# A nanobody against an Okeania murein L,D-transpeptidase

The target was a murein L,D-transpeptidase from an unclassified Okeania, and the sequence used may be a single domain of it. The site combined several strands with the N-terminus and nearby loops.

Target sequence: MKTFLLLTNTGKLDYTGCNILKLEYVKDSEPVDSIHCCSGAPGRQFFRKGCDSWARSLEPLPEGQWYVDDIVWAGDTDVFDAYQIWSSGIGPVTIPLEYVGPEETDRSAIEIHIDWNSRYSPGTAGCIGIYSIEDMKKLVEWLRESDPRDLFVDWELGSCPISAE

Starting nanobody: QVQLVETGGGLVQPGGSLRLSCTASGIIFEVYWMNWVRQAPGKGLEWLSSINPLGDGTTYADSVKGRFTISRDNAKNTLYLQMNSLQPDDTAVYFCARGVFVGGELELDNWGQGTQVTVSS

Predicted starting complex, target first:
């Protein structure tokens, strides 16, 4: 059984003006489940390849292949508790992501987490923001079921500019 | 921006062979189903073959089974159709198309411009 995650842009906006993204769980070449999510801040919804993506841009994570690292829990247990959050306000769980390629990128510290402030401080700084704890539970179930380690982020962009200085 | 470009069409005599290529850009090619479809002069579209992302799962229309072989090279972002034992009724414009699943059905959402295959003596 071969599994991976695929992130694409639905082309629709949420009520705050962030693009609604679709994170699909793919098993044996077929999508079997999906959740909606966001990345980047309102007003910063510019989708880029790694070579064009800058640290602190507040834009969505760049297109490419990403490695899905182990689930990290804020508490000492693997049970969801909305009050078990880090001082940053993130939690109760994160899934760190590491960019694999094919380009090089300056973007770092990207992860999947619940966006607790979506009503009052919409979007993220670039991380994949999950809208609800219910959807995050689904994602955790996918990761535990088959341990997909590949995330493909496809914004349907062309090659990086050759003449970039 | 998804772009699919077919090449390899041309004129061939009955019984001959051709190999079509389709080069993809603007997508992560290796995660999608890919397809060949043809349109004979004055006719509708006829689906011919589909191949899964890994290239290990293929399906064919009855009209081409045993004569046509779909394959892919994910390192080159390229889809292929090997066509053997060509006959005059294989004359058509041949398109490649990306497949995505919608509600459990494979749908073709992006198409190349097509390449002409003409089989005649």
């Amino acid at each position: 059984m071969k599994t991976f995650l695929l992130l694409t842009n639905t082309g629709k906006l949420d009520y705050t003006g962030c693009n609604i993204l679709k994170l699909e769980y793919v098993k044996d070449s077929e999508p079997v489940d999906s959740i909606h999510c966001c990345s980047g801040a309102p007003g910063r919804q510019f989708f880029r390849k790694g070579c064009d993506s800058w640290a602190r841009s507040l834009e969505p994570l760049p297109e490419g292949q990403w490695y899905v690292d182990d689930i990290v829990w804020a508490g000492d247990t693997d049970v969801f508790d909305a009050y078990q959050i880090w001082s940053s306000g993130i939690g109760p769980v994160t899934i760190p992501l590491e960019y694999v390629g094919p380009e090089e990128t300056d973007r770092s510290a990207i992860e999947i987490h619940i966006d607790w402030n979506s009503r009052y401080s919409p979007g993220t700084a670039g991380c994949i923001g999950i809208y609800s704890i219910e959807d995050m539970k689904k994602l955790v179930e996918w990761l535990r079921e088959s341990d997909p380690r590949d995330l493909f982020v496809d914004w349907e962009l062309g090659s990086c500019p050759i003449s970039a200085e | 921006q998804v772009q699919l470009v077919e090449t390899g069409g041309g004129l061939v005599q009955p019984g001959g062979s051709l190999r079509l290529s389709c080069t993809a850009s603007g997508i992560i090619f290796e995660v999608y189903w890919m397809n060949w479809v043809r349109q004979a002069p004055g006719k509708g579209l006829e689906w011919l073959s589909s191949i899964n992302p890994l290239g290990d799962g293929t399906t064919y229309a009855d009209s081409v089974k045993g004569r046509f072989t779909i394959s892919r090279d994910n390192a080159k972002n390229t889809l292929y159709l090997q066509m053997n034992s060509l006959q005059p009724d294989d004359t058509a414009v041949y398109f490649c198309a990306r497949g995505v699943f919608v509600g459990g059905e494979l749908e073709l959402d992006n198409w190349g411009q097509g390449t002409q295959v003409t089989v005649s003596s």

Numbering runs sequentially along each chain and follows no antibody scheme. Nothing was measured at the bench, and every structure and effect on binding was computed.

In the starting model, the binder's Ile28 and Val31 covered a hydrophobic patch made of the target's Phe4, Leu6 and Phe152. Its Tyr32 and Arg98 engaged the target's Asp154 and Glu156, while its Trp33, Pro53 and Phe101 lay along the target's Ser29 to Pro31. Each mutant was a single swap in the running best.

## CDR1 and CDR2 along the target's loops

The model said that Ile27Tyr, in CDR1, weakened the interface. Ile27 had only grazed the target's Asp154 and Glu156, and the mutant could not be placed reliably. Such light contacts did not explain the loss.

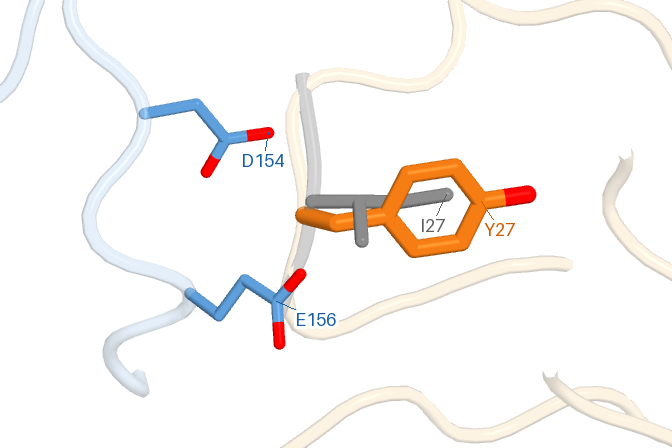
Ile27Tyr beside the target's Asp154 and Glu156, with the old side chain gray, the new one orange and target residues blue. Throughout, dashed lines are the polar contacts of just the one model drawn; only those that persist from model to model count as bonds in the text.

Trp33Gly, also in CDR1, was a probable impairment, and a large one. The tryptophan had rested against the target's Ser29 and hydrogen-bonded to its backbone. Glycine has no side chain for either job, which may be why no convincing complex emerged.

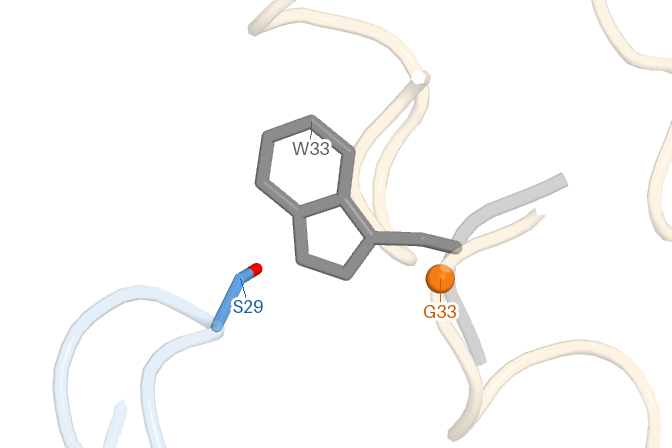
Trp33Gly with the target's Ser29.

With Gly57Arg in CDR2, the nanobody was predicted to bind more readily. Gly57 had made no lasting contact, whereas the arginine hydrogen-bonded to the backbone of the target's Asp28 and formed a salt bridge with its Glu30. The binder's Asn52 also gained a hydrogen bond to the target's Ser29. A long, positive side chain apparently suited this acidic stretch, and the mutant became the running best.

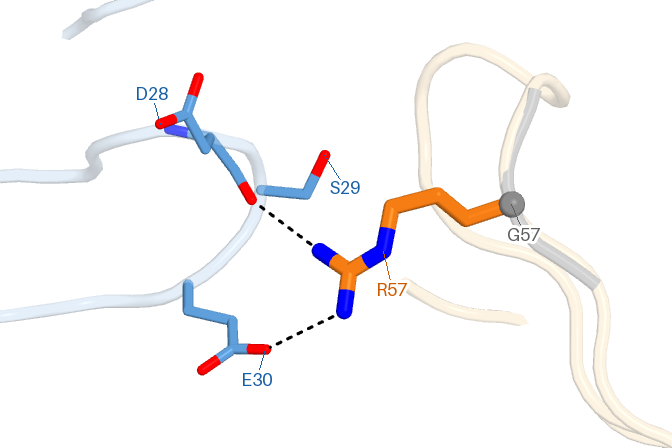
Gly57Arg with the target's Asp28, Ser29 and Glu30.

## The hydrophobic patch and its rim

There was reason to expect that Val31Thr, in CDR1, made binding much weaker. Valine had nestled against the target's Phe4, Leu6 and Phe152, and the mutant had no dependable pose. Threonine is nearly the same shape, so the likely cost was putting a hydroxyl against a nonpolar surface.

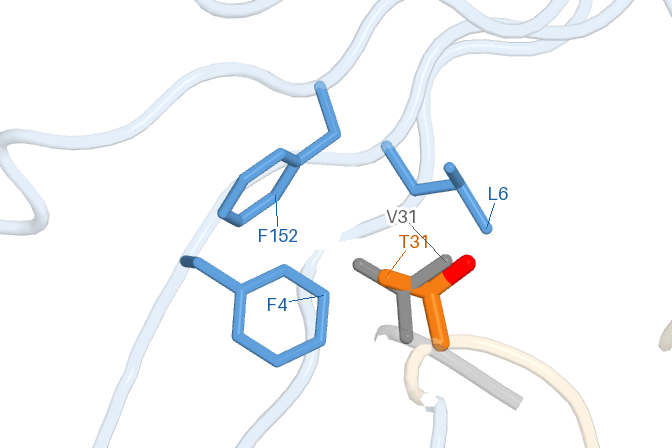
Val31Thr with the target's Phe4, Leu6 and Phe152.

Ile27Tyr, now made alongside Arg57, weakened the modelled interface. Like isoleucine, the tyrosine merely brushed the target's Asp154 and Glu156, adding a faint touch on Leu157, while the binder's Tyr32 lost its packing against Asp154. The larger ring may have disturbed CDR1 for little return.

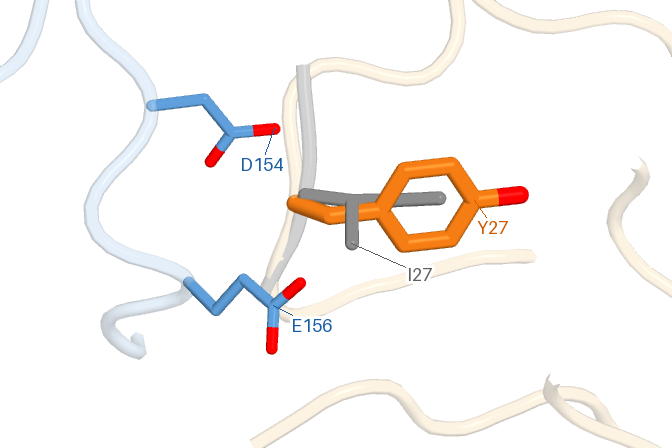
Ile27Tyr with the target's Asp154 and Glu156.

## Around the target's Ser29

Pro53Leu, in CDR2, was predicted to be a severe impairment. Proline had sat against the target's Ser29, and with leucine the model settled on no clear arrangement. A bulkier nonpolar side chain may have fitted poorly beside this polar loop.

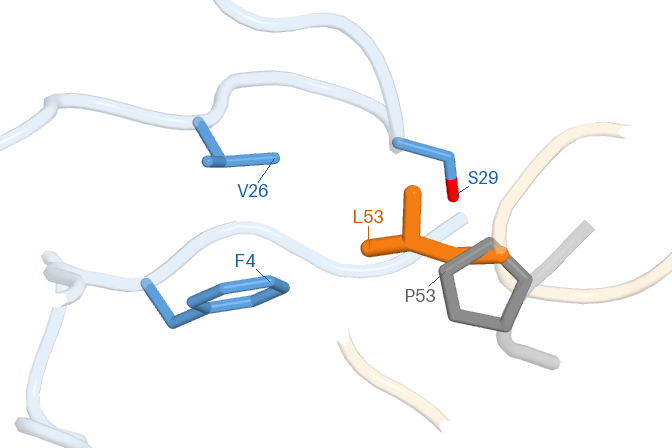
Pro53Leu with the target's Phe4, Val26 and Ser29.

Carrying Phe101Met in CDR3, the nanobody was expected to bind far less readily. The ring had lain against the target's Glu30 and Pro31, and the mutant's placement was uncertain. Aromatic faces stack well on proline, and flexible methionine probably could not supply that flat surface.

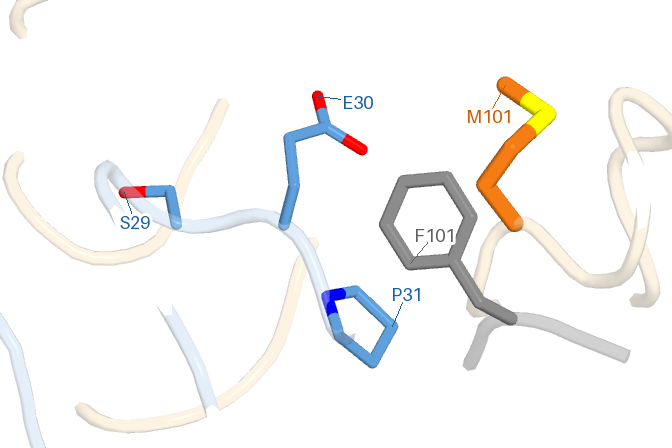
Phe101Met with the target's Ser29, Glu30 and Pro31.

There were grounds to expect much weaker binding from Trp33Phe in CDR1. No trustworthy pose came out. Phenylalanine kept an aromatic ring but lacked the indole NH, the presumed donor to the backbone of the target's Ser29, so aromatic character alone seemed insufficient.

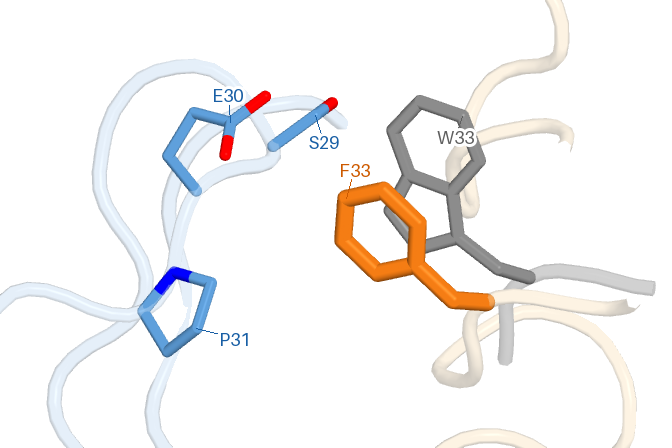
Trp33Phe with the target's Ser29, Glu30 and Pro31.

According to the model, Trp33Tyr greatly weakened the interface, and the complex was left poorly defined. Tyrosine can donate a hydrogen bond, but from a different position on a smaller ring system. It probably could not reproduce tryptophan's fit against the target's Ser29.

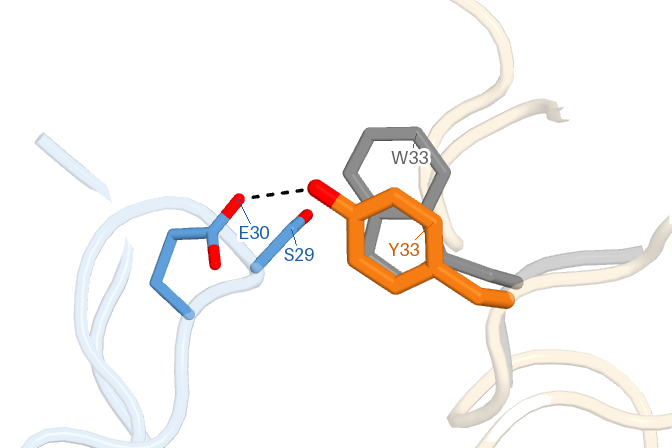
Trp33Tyr with the target's Ser29 and Glu30.

Pro53Asn, in CDR2, was a probable improvement. Where proline had simply leaned on the target's Ser29, asparagine hydrogen-bonded to that residue and to the backbone of Met1. The binder's Leu54 also settled against the target's Met1, and its Asp56 formed a salt bridge with the target's Lys2. Since the similarly sized leucine had fared so badly at position 53, the polar amide was the likely advantage. Asn53 joined Arg57 in the running best.

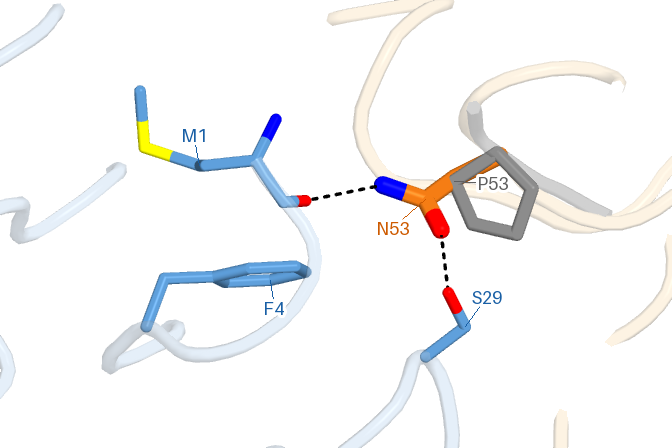
Pro53Asn with the target's Met1, Phe4 and Ser29.

## Across CDR1

With Gly26Val, the nanobody was computed to bind far less readily. Glycine had only skimmed the target's Asp154, Glu156 and Leu157, and the mutant could not be positioned with confidence. Those contacts explained little, though valine may have crowded the site or resisted a backbone shape that glycine allows.

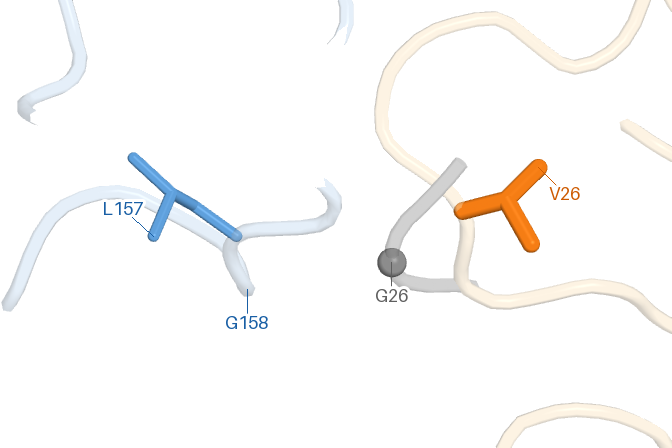
Gly26Val laid onto the earlier design's pose, with the target's Leu157 and Gly158.

There was reason to expect that Trp33Lys made binding much weaker. No credible pose replaced the tryptophan's hold on the target's Ser29, even though lysine offered a donor and a positive charge near Glu30. Together with glycine, phenylalanine and tyrosine, this suggested that the position needed the indole's particular shape and hydrogen-bond geometry.

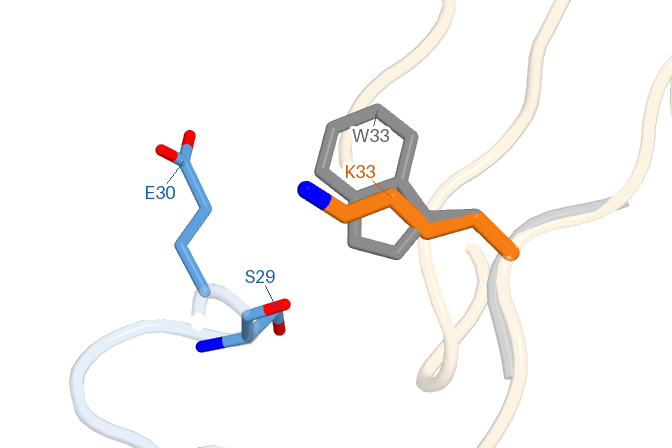
Trp33Lys laid onto the earlier design's pose, with the target's Ser29 and Glu30.

The model indicated that Ile28Phe weakened the interface. The ring kept isoleucine's packing against the target's Phe152 and Asp154 and reached Glu63 and Gly64, but the backbone hydrogen bond to Asp154 disappeared. Elsewhere, the binder's Gln1 gained a backbone hydrogen bond with the target's Leu157, while its Val31 lost contact with the target's Leu6 and its Asp56 lost the salt bridge to Lys2. The extra bulk seemed to have shifted the binder, trading useful contacts for poorer ones.

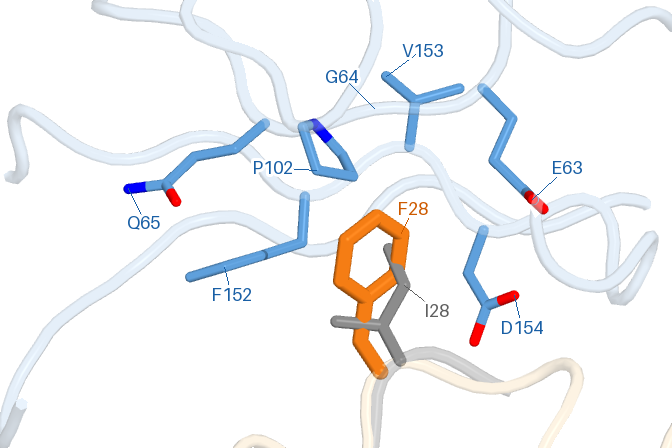
Ile28Phe with target residues including Glu63, Gly64, Phe152 and Asp154.

## CDR2 at the target's N-terminus

Leu54Asp came out as a probable improvement. Leucine had rested on the target's Met1 and Lys2. Aspartate gave up Met1 but stayed against Lys2 and added a salt bridge to it, so pairing the charge appeared to be worth more than the nonpolar contact. The swap was carried into the running best.

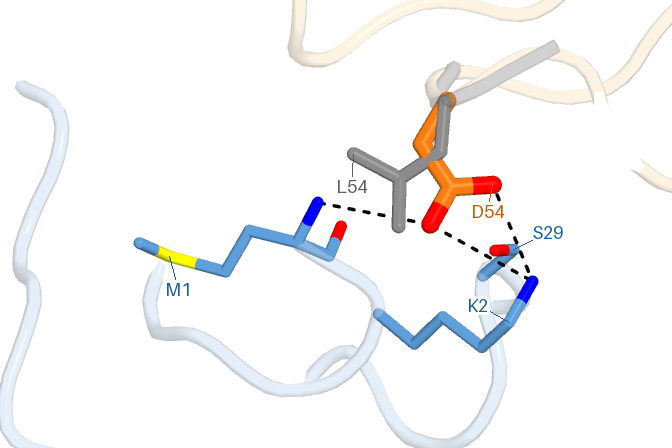
Leu54Asp with the target's Met1, Lys2 and Ser29.

With Asp56Gly, the nanobody was predicted to bind less readily. By then Asp56 made only glancing contact with the target's Lys2. Glycine made no steady contact, although the binder's Asn53 gained packing against the target's Ser29. The contacts did not account for the decline, but aspartate may have attracted the lysine from a distance or kept the loop less flexible.

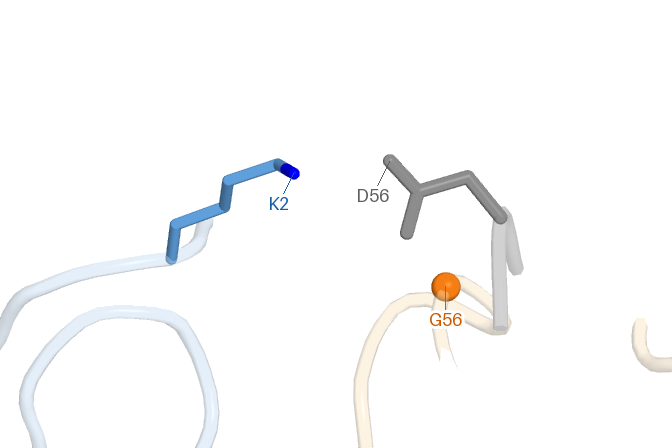
Asp56Gly with the target's Lys2.

## The interface as a whole

The best design carried Pro53Asn, Leu54Asp and Gly57Arg, all in CDR2. It ranked far above the start in the predictions, and its interface was modelled with moderate confidence.

Best sequence: QVQLVETGGGLVQPGGSLRLSCTASGIIFEVYWMNWVRQAPGKGLEWLSSINNDGDRTTYADSVKGRFTISRDNAKNTLYLQMNSLQPDDTAVYFCARGVFVGGELELDNWGQGTQVTVSS

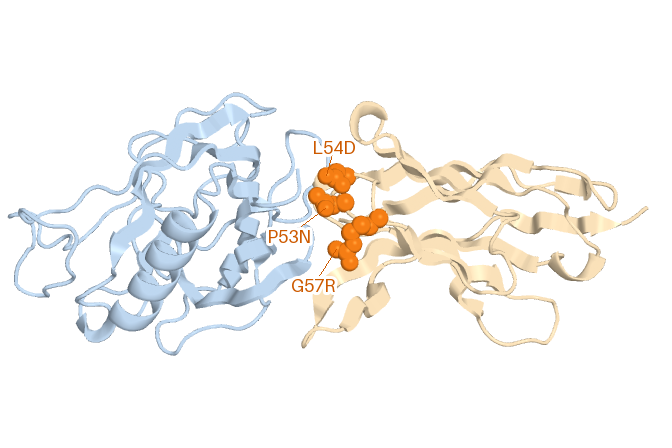
The whole final complex, with the target pale blue, the binder pale orange and the side chains that differ from the start as orange spheres.

The predictions favored compact nonpolar side chains at binder positions 28 and 31, covering the target's Phe4, Leu6 and Phe152. They also favored tryptophan at 33 for the backbone of the target's Ser29, and phenylalanine at 101 against its Glu30 and Pro31. The binder's Tyr32 held the target's Asp154, and its Gln1, Val2 and Arg98 met Glu156, though none of these was varied.

In CDR2, the preference was for polar side chains matched to their partners: asparagine at 53 beside Asn52 for the target's Ser29, aspartates at 54 and 56 near its Lys2, and arginine at 57 for its Asp28 and Glu30. The predictions argued against extra bulk at binder positions 26 to 28, a hydroxyl at 31, leucine at 53, glycine at 56, methionine at 101 and every tested replacement of Trp33.